User: The surface this nanobody covers is a patch of helices and a strand, edged by loops, on a DsrE family protein from Candidatus Manganitrophaceae bacterium.

Target: MKIGILMSTGPEHQNGHTVFALTEAFLATSHEVHLFLMDDGIFHIVKKNKIGIVAKLEKLLSKQMCVSICTQSAEKRGISESETLSGVQWLSQHTLARIVADSDRFLSFGT

Starting binder: EVQLVESGGGLVQPGGSLRLSCAASGGTSDFYVMGWFRQAPGKEREFVAAIETREGITAYADSVKGRFTISADNSKNTAYLQMNSLKPEDTAVYYCAKFESFSGEDWGQGTLVTVSS

Folding the sequences together gives this model.
């Protein structure tokens, strides 16, 4: 089963812990997860953020998990592709609609 | 719209048990997550446990694994948090939250849990 997750809050918000814990549980039950990060959520995959969720997400990327970010959100925040984890896809806003349409289940975590 | 009402908080001795309930009303999604969060005085609100209510998939914070159990009764639109082996560090206001597609997140008013001698 494919599960889409949108997270728009940054690493200092508790949502990162919730999303990581749920993602780990979904992967352990043989689901596929696509995490889409936008707004402040893109900071979860910035390499210089060595604590918490960045290290955990990097560990999960080698499984049935896809992570993507909104290019516009990254551009507005001055984040270049070289500053983010390898293997993360840079996608446009219209891609969110495709992720929703392709997902069997969808969850959003915002402000 | 969506309303969440927590209940079951109270005063309990260390090593004791308590069961929290979160009754949800409203909402339209057949796929959602119910979560429990807590906030101790002077601290940030932190994740405790979550359940995806359709398949019963659960997730827990490391600090409560093995002591707390989240469950749901879909016929009552209610999530439960069974808290066993309670410690003074578990003292906090416990909040219930609901996460679903595109409606964002909804929160309850909180219920106080105090663990002390």
């Amino acid at each position: 089963m494919k599960i889409g997750i949108l997270m728009s809050t940054g690493p200092e918000h508790q949502n990162g812990h919730t999303v990581f814990a749920l993602t780990e549980a979904f992967l352990a039950t043989s689901h596929e997860v696509h995490l889409f990060l936008m707004d402040d959520g893109i900071f979860h995959i910035v390499k210089k953020n060595k604590i918490g969720i960045v290290a955990k997400l990097e560990k999960l990327l080698s499984k049935q998990m896809c992570v993507s970010i909104c290019t516009q959100s990254a551009e507005k925040r001055g984040i270049s592709e070289s500053e983010t984890l390898s293997g993360v896809q840079w996608l446009s806003q219209h891609t969110l609609a495709r992720i929703v349409a392709d997902s069997d289940r969808f969850l959003s975590f915002g402000t | 719209e969506v309303q969440l009402v927590e209940s079951g908080g109270g005063l309990v001795q260390p090593g004791g048990s308590l069961r929290l309930s979160c009754a949800a009303s409203g909402g339209t999604s057949d796929f959602y997550v119910m979560g429990w969060f807590r906030q101790a005085p002077g601290k940030e609100r932190e994740f405790v446990a979550a359940i995806e209510t359709r398949e019963g998939i659960t997730a827990y914070a490391d600090s409560v694994k093995g002591r707390f159990t989240i469950s749901a009764d879909n016929s009552k639109n209610t999530a439960y948090l069974q808290m066993n082996s309670l410690k003074p560090e578990d003292t906090a206001v416990y909040y219930c939250a609901k996460f679903e597609s595109f409606s964002g997140e909804d929160w309850g008013q909180g219920t106080l849990v105090t663990v002390s001698s």

How does it sit there?

Advisor: Its CDR2 loop and framework lie against the helices, around target Thr18, Leu22 and Phe26, while CDR1 and CDR3 meet the strand from target Arg105 to Phe109. Numbering is sequential along each chain, not an antibody scheme. The structures are modeled, so every binding effect here is a prediction rather than a measurement.

User: Do arginine 54 to asparagine, serine 101 to alanine and serine 103 to glycine leave the binder's affinity intact? Arg54 lies against target Arg105, Ser101 hydrogen-bonds to target Phe106's backbone, and Ser103 has no steady contact.

Advisor: No, predicted affinity actually increases, making this the best design so far. Asn54 hydrogen-bonds to target Arg105, Ala101 packs against target Phe106, and binder Ile57 reaches target Thr29. Removing one of two neighboring positive charges plausibly helps, though no substitution is isolated.

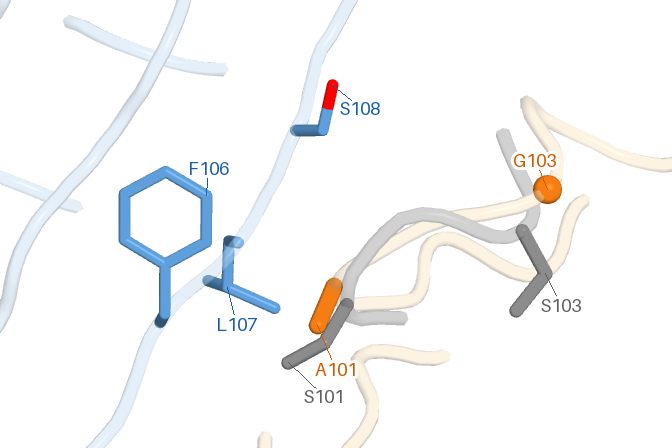
Serine 101 to alanine and serine 103 to glycine near target Phe106 and Ser108, with old side chains gray, new ones orange and target residues blue. The close-ups each come from a single predicted structure, whose polar contacts are dashed; some don't hold up in repeat predictions, and the text doesn't count them.

User: Building on that, how does binding shift with phenylalanine 99 to tryptophan, glutamate 100 to aspartate and phenylalanine 102 to serine? Phe99 contacts target Phe109, Glu100 hydrogen-bonds backbone to backbone with target Ser108, and Phe102 contacts target Val100 and Phe106.

Advisor: It shifts upward in the prediction, and these substitutions carry forward. Trp99 spans target Asn15, Thr18 and Phe109, Asp100 keeps the backbone bond, and Ser102 only grazes target Ser108. Binder Phe47 gains target His17, while Ile57 loses target Thr29. The larger ring bridging helix and strand may outweigh the lost packing.

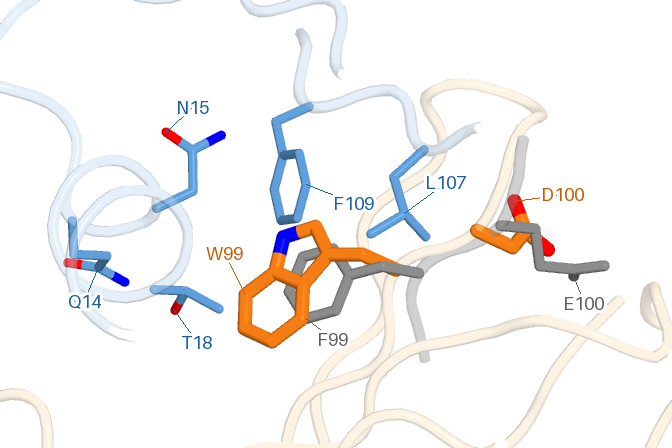
Phenylalanine 99 to tryptophan and glutamate 100 to aspartate near target Asn15, Thr18 and Phe109.

User: State how glutamate 55 to tyrosine, threonine 58 to valine and glutamate 105 to leucine alter the interaction. The glutamates hydrogen-bond to target His31 and Asn15 respectively, and Thr58 grazes target Ala25.

Advisor: The predicted interaction is greatly diminished. Tyr55 rests on target Met1 and Arg105, while Val58 and Leu105 make only glancing contact. Both glutamate hydrogen bonds vanish, a likely cost. Binder Trp99 now hydrogen-bonds to target Asn15, but Asn54 and Ala101 lose their contacts.

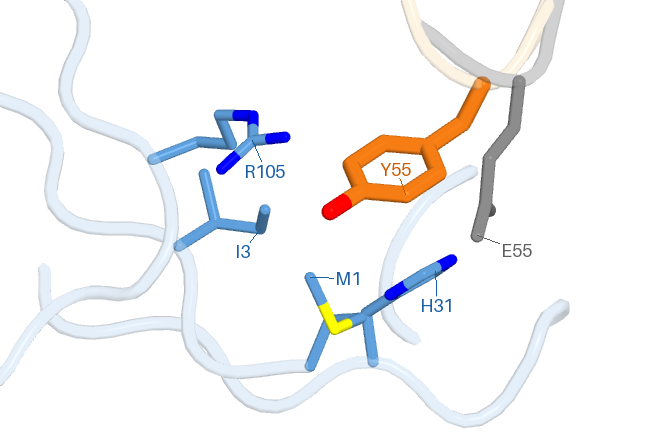
Glutamate 55 to tyrosine near target Met1, His31 and Arg105.

User: Is it true that threonine 53 to methionine, asparagine 54 to serine and threonine 58 to proline would leave binding unaffected? Thr53 has no steady contact, Asn54 bonds to target Arg105, and Thr58 brushes target Ala25.

Advisor: No, predicted binding would rise, so this becomes the best design so far. Met53 and Ser54 make no lasting contact, Pro58 still brushes target Ala25, and binder Trp99 stops packing against target Asn15. The contacts don't explain the gain, but the Asn54 bond appears dispensable.

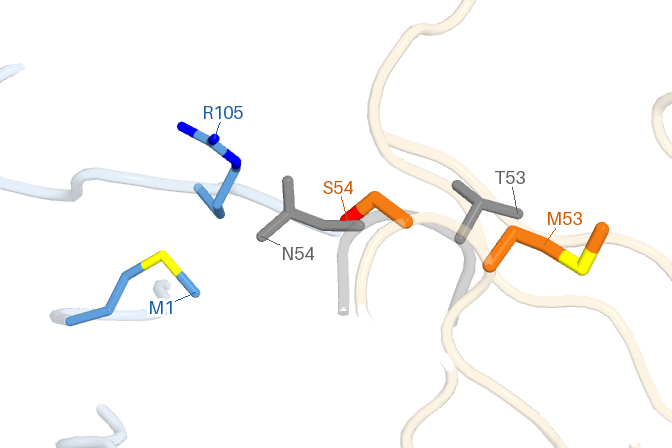
Asparagine 54 to serine and threonine 53 to methionine near target Met1 and Arg105.

User: I'm tempted to drop the mutant with alanine 50 to proline, alanine 59 to proline and aspartate 100 to glycine. Both alanines touch target Leu22, Ala59 also touches target Ala21, and Asp100 pairs with target Ser108. Would I miss a better binder?

Advisor: No, drop it; predicted binding declines steeply, and no reliable binding arrangement emerges. Proline lacks a backbone hydrogen-bond donor, so two of them may distort the binder where it meets the helix.

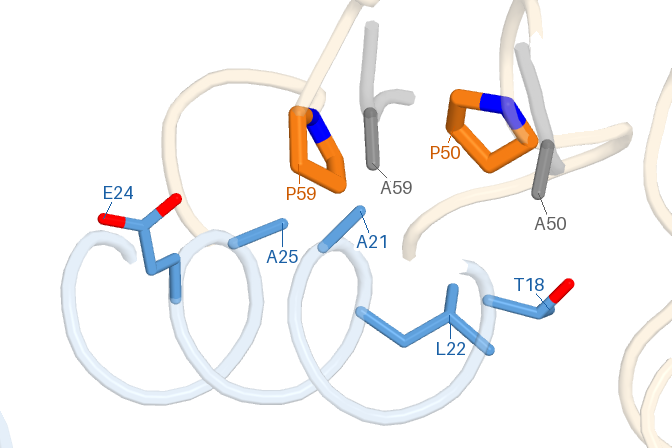
Alanine 59 to proline and alanine 50 to proline overlaid near target Ala21 and Leu22.

User: Do isoleucine 57 to tryptophan, alanine 101 to proline and serine 102 to arginine leave affinity intact? Ile57 contacts target Ala25 and Phe26, Ala101 contacts target Phe106, and Ser102 skims target Ser108.

Advisor: No, predicted affinity drops sharply, and the binder has no dependable placement. Tryptophan may crowd the helix, and proline may bend CDR3 away from the strand.

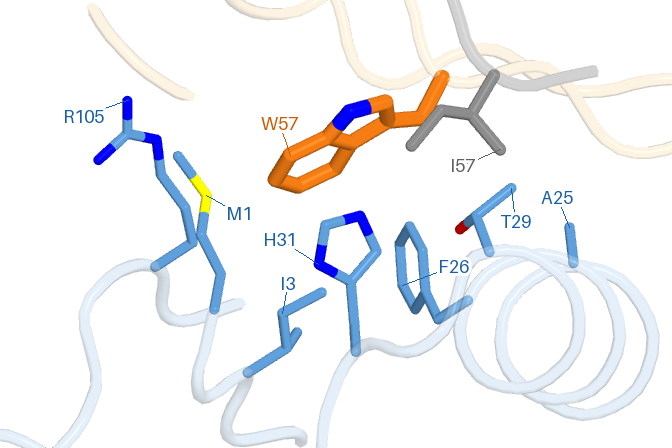
Isoleucine 57 to tryptophan near target Ala25, Phe26 and Thr29.

User: Can you tell me how binding shifts with glutamate 55 to aspartate, aspartate 100 to glutamate and glycine 103 to phenylalanine? Glu55 bonds to target His31, Asp100 pairs with target Ser108, and Gly103 skims target Ser108, Gly110 and Thr111.

Advisor: It shifts far downward in the prediction. Asp55 merely grazes target Met1, Glu100 keeps the backbone bond, and Phe103 meets target Leu6. Aspartate may be too short to reach target His31, and the new ring may fit poorly.

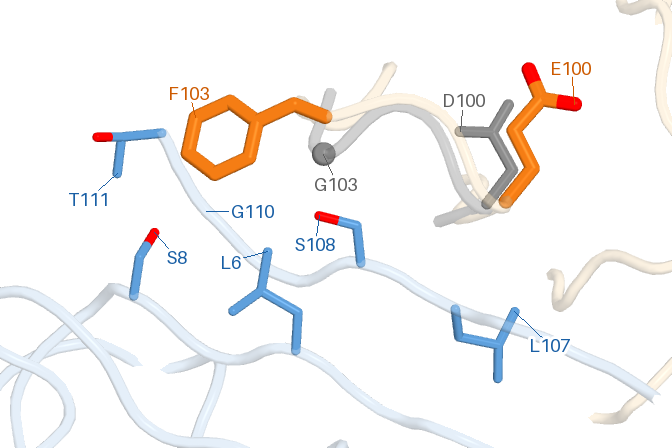
Glycine 103 to phenylalanine and aspartate 100 to glutamate near target Leu6 and Ser108.

User: State how phenylalanine 31 to aspartate, isoleucine 57 to tryptophan and tryptophan 99 to leucine alter the interaction. Phe31 covers target Arg105, Phe106 and Leu107; Ile57, target Ala25 and Phe26; and Trp99, target Thr18 and Phe109.

Advisor: The predicted interaction is severely diminished, with no convincing docked structure. Two aromatic contacts disappear together, and a charge beside target Leu107 is probably costly to bury.

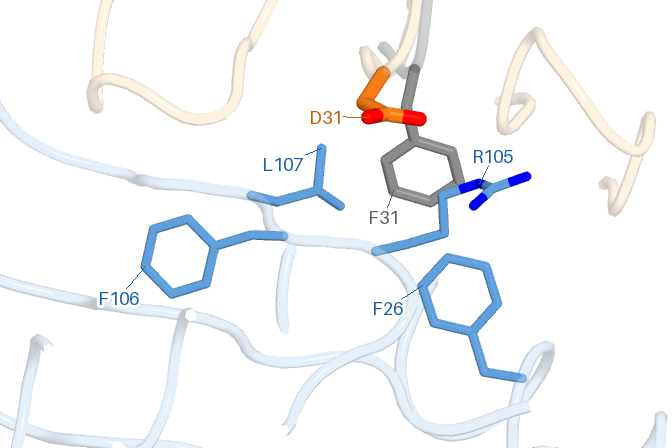
Phenylalanine 31 to aspartate overlaid near target Arg105, Phe106 and Leu107.

User: Is it true that glutamate 52 to aspartate, alanine 101 to leucine and glycine 103 to aspartate would leave binding unaffected? Glu52 lies against target Phe26, Ala101 against target Phe106, and Gly103 near the strand's end.

Advisor: No, predicted binding would drop a long way, and the complex is uncertain. Shortening residue 52 may cost packing, while the larger CDR3 side chains may crowd the strand.

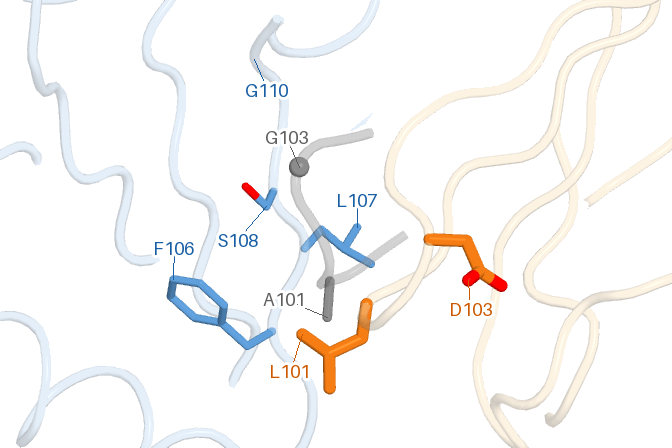
Alanine 101 to leucine and glycine 103 to aspartate near target Phe106 and Ser108.

User: Would skipping phenylalanine 31 to tryptophan, tyrosine 32 to threonine and isoleucine 57 to valine mean missing a better binder? Phe31 covers target Arg105 through Leu107, Tyr32 brushes target Leu107, and Ile57 meets target Ala25 and Phe26.

Advisor: No, skip it; predicted binding declines heavily. Val57 keeps its contacts, but Trp31 and Thr32 hold none steadily. The binder shifts, losing its bonds to target His31 and Ser108 and Ala50's contact with target Leu22. That suggests CDR1 helps seat the whole interface.

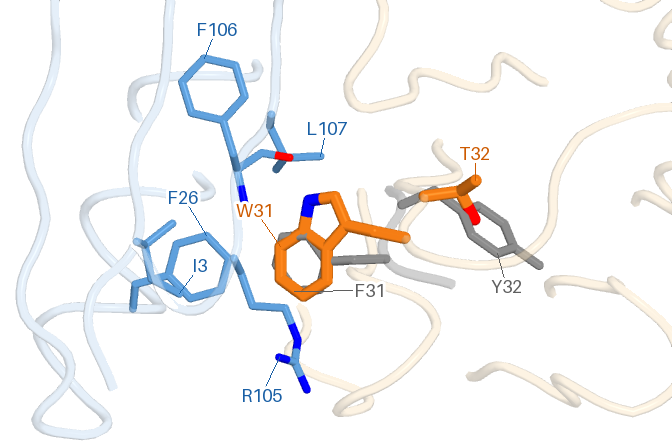
Phenylalanine 31 to tryptophan and tyrosine 32 to threonine near target Arg105 and Leu107.

User: Do alanine 50 to aspartate, tryptophan 99 to valine and aspartate 100 to glutamate leave affinity intact? Ala50 touches target Leu22, Trp99 bridges target Thr18 and Phe109, and Asp100 pairs with target Ser108.

Advisor: No, predicted affinity falls greatly, without a trustworthy model of the complex. A carboxylate suits leucine's nonpolar surface poorly, and valine is probably too small to replace the bridging ring.

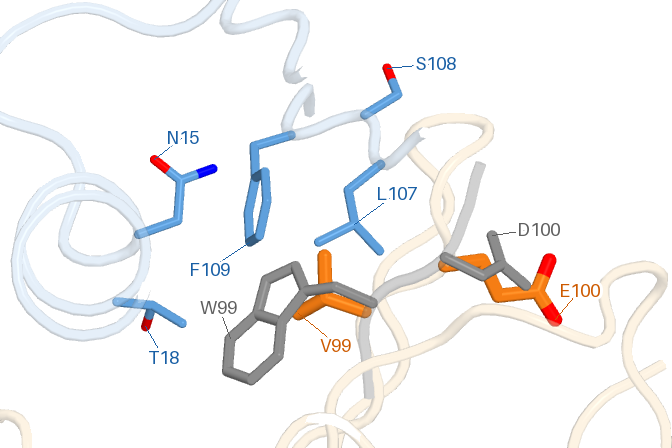
Tryptophan 99 to valine and aspartate 100 to glutamate overlaid near target Thr18, Ser108 and Phe109.

User: How does binding shift, if at all, with alanine 59 to valine, aspartate 100 to threonine and glycine 103 to histidine? Ala59 contacts target Ala21 and Leu22, Asp100 bonds to target Ser108, and Gly103 grazes target Ser108, Gly110 and Thr111.

Advisor: It shifts steeply downward in the prediction. Val59 and Thr100 preserve their contacts, and His103 packs against target Thr111 and hydrogen-bonds to its backbone. Binder Ala50 loses target Leu22, perhaps displaced by the valine, but the contacts hardly explain so large a fall.

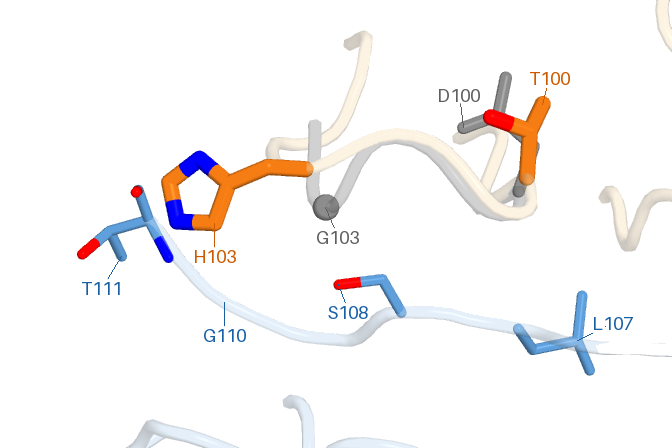
Glycine 103 to histidine and aspartate 100 to threonine near target Ser108 and Thr111.

User: State how valine 33 to aspartate, aspartate 100 to glutamine and glycine 103 to glutamine alter the interaction. Val33 contacts target Leu22 and Leu107, Asp100 pairs with target Ser108, and Gly103 skims the strand's end.

Advisor: The predicted interaction is much diminished, and the binder docks differently. Asp33 hydrogen-bonds to target Thr95, Leu96 and Ala97, Gln100 bonds to target Ser92's backbone, and Gln103 brushes target Gln72. A charge between two leucines probably disfavors the original site.

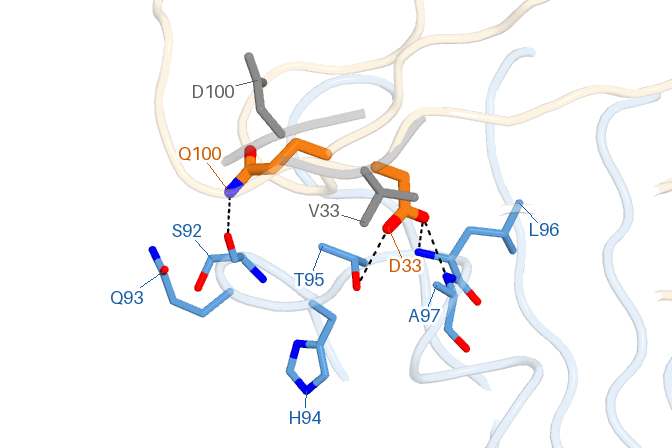
Valine 33 to aspartate and aspartate 100 to glutamine overlaid near target Ser92 through Ala97.

User: Would valine 33 to phenylalanine, glutamate 55 to serine and tryptophan 99 to tyrosine leave binding unaffected? Val33 sits by target Leu22 and Leu107, Glu55 bonds to target His31, and Trp99 meets target Thr18 and Phe109.

Advisor: No, predicted binding would drop sharply, with no clear placement. Phenylalanine may overfill the space by the leucines, and serine probably cannot reach target His31. Tyrosine's own effect is unresolved.

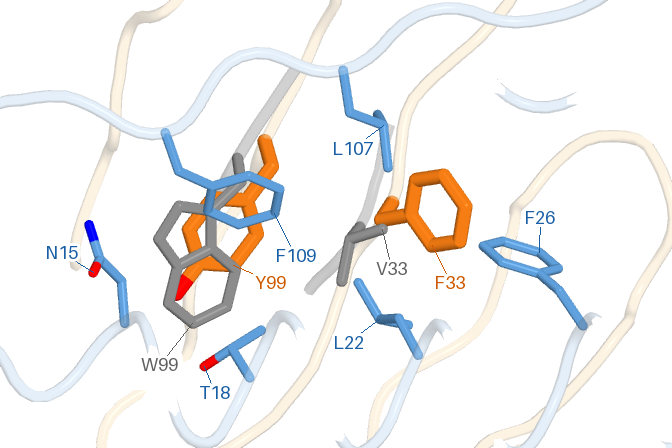
Tryptophan 99 to tyrosine and valine 33 to phenylalanine near target Leu22, Leu107 and Phe109.

User: I'm tempted to drop the mutant with phenylalanine 31 to tyrosine, isoleucine 57 to methionine and aspartate 100 to glycine. Phe31 and Asp100 meet the strand, and Ile57 meets target Ala25 and Phe26. Would I miss a better binder?

Advisor: No, predicted binding declines, though less severely. Tyr31 keeps the strand contacts and Gly100 the backbone bond. Met57 trades target Ala25 for His31, and binder Ala50 loses target Leu22. Looser helix packing or a more flexible CDR3 could be responsible.

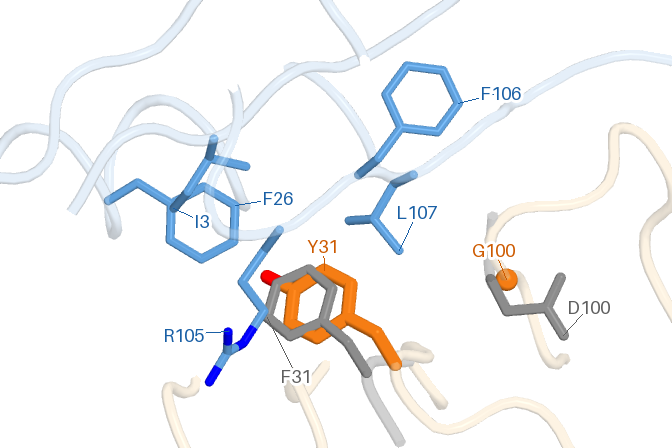
Phenylalanine 31 to tyrosine and aspartate 100 to glycine near target Arg105, Phe106 and Leu107.

User: Do phenylalanine 31 to leucine, alanine 59 to tyrosine and alanine 101 to serine leave affinity intact? Phe31 and Ala101 both touch target Phe106, and Ala59 faces target Ala21 and Leu22.

Advisor: No, predicted affinity drops greatly, and no credible complex forms in the model. Tyrosine probably needs more room than the helix allows, and leucine lacks phenylalanine's flat face.

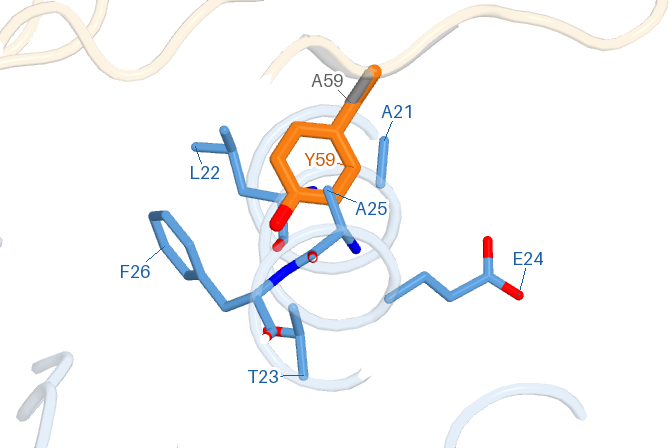
Alanine 59 to tyrosine overlaid near target Ala21, Leu22 and Ala25.

User: How does binding shift with phenylalanine 31 to glycine, aspartate 100 to threonine and alanine 101 to leucine? They start against target Arg105 through Leu107, Ser108 and Phe106, respectively.

Advisor: It shifts far downward in the prediction. Gly31 has no steady contact, and Thr100 and Leu101 only skim the strand. Binder Tyr32 gains target Leu107, Ser54 bonds to target Arg105, and Glu55 trades target His31 for Met1. These gains apparently cannot replace the ring and the lost hydrogen bonds.

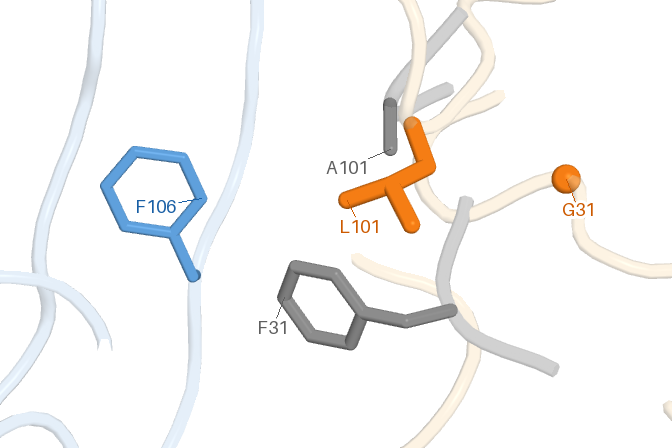
Phenylalanine 31 to glycine and alanine 101 to leucine overlaid near target Phe106.

User: Which design is best overall, and what does this target want?

Advisor: The fourth mutant, which is predicted to bind far better than the start and has a confidently modeled interface. It carries Met53, Ser54, Pro58, Trp99, Asp100, Ala101, Ser102 and Gly103.

Final binder: EVQLVESGGGLVQPGGSLRLSCAASGGTSDFYVMGWFRQAPGKEREFVAAIEMSEGIPAYADSVKGRFTISADNSKNTAYLQMNSLKPEDTAVYYCAKWDASGGEDWGQGTLVTVSS

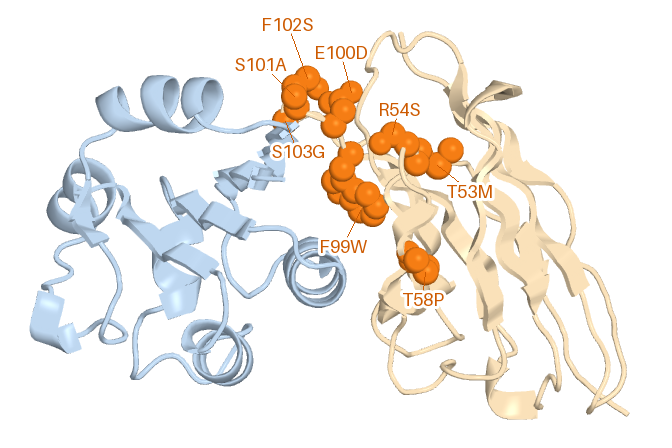
The whole final complex, with the target pale blue, the binder pale orange and side chains that differ from the start as orange spheres.

Advisor: Substitutions come in groups, so individual preferences are inferences. The predictions favor aromatic rings at two binder positions: Phe31 on target Arg105 through Leu107, and Trp99 across target Thr18 and Phe109. Between and beside them, they favor compact nonpolar side chains, with Val33, Ala50 and Ala59 around target Leu22, Ile57 on target Ala25 and Phe26, and Ala101 on target Phe106. Binder Phe37, Phe47 and Trp107 cover the helix from target Gln14 to Ala21, though none is varied.

They also favor keeping binder Glu52 against target Phe26, Glu55 and Glu105 within reach of target His31 and Asn15, and Asp100's backbone paired with target Ser108. They argue against a positive charge facing target Arg105, acidic side chains against the target's leucines, proline at binder positions 50, 59 or 101, and added bulk at 33, 57, 59, 101 or 103.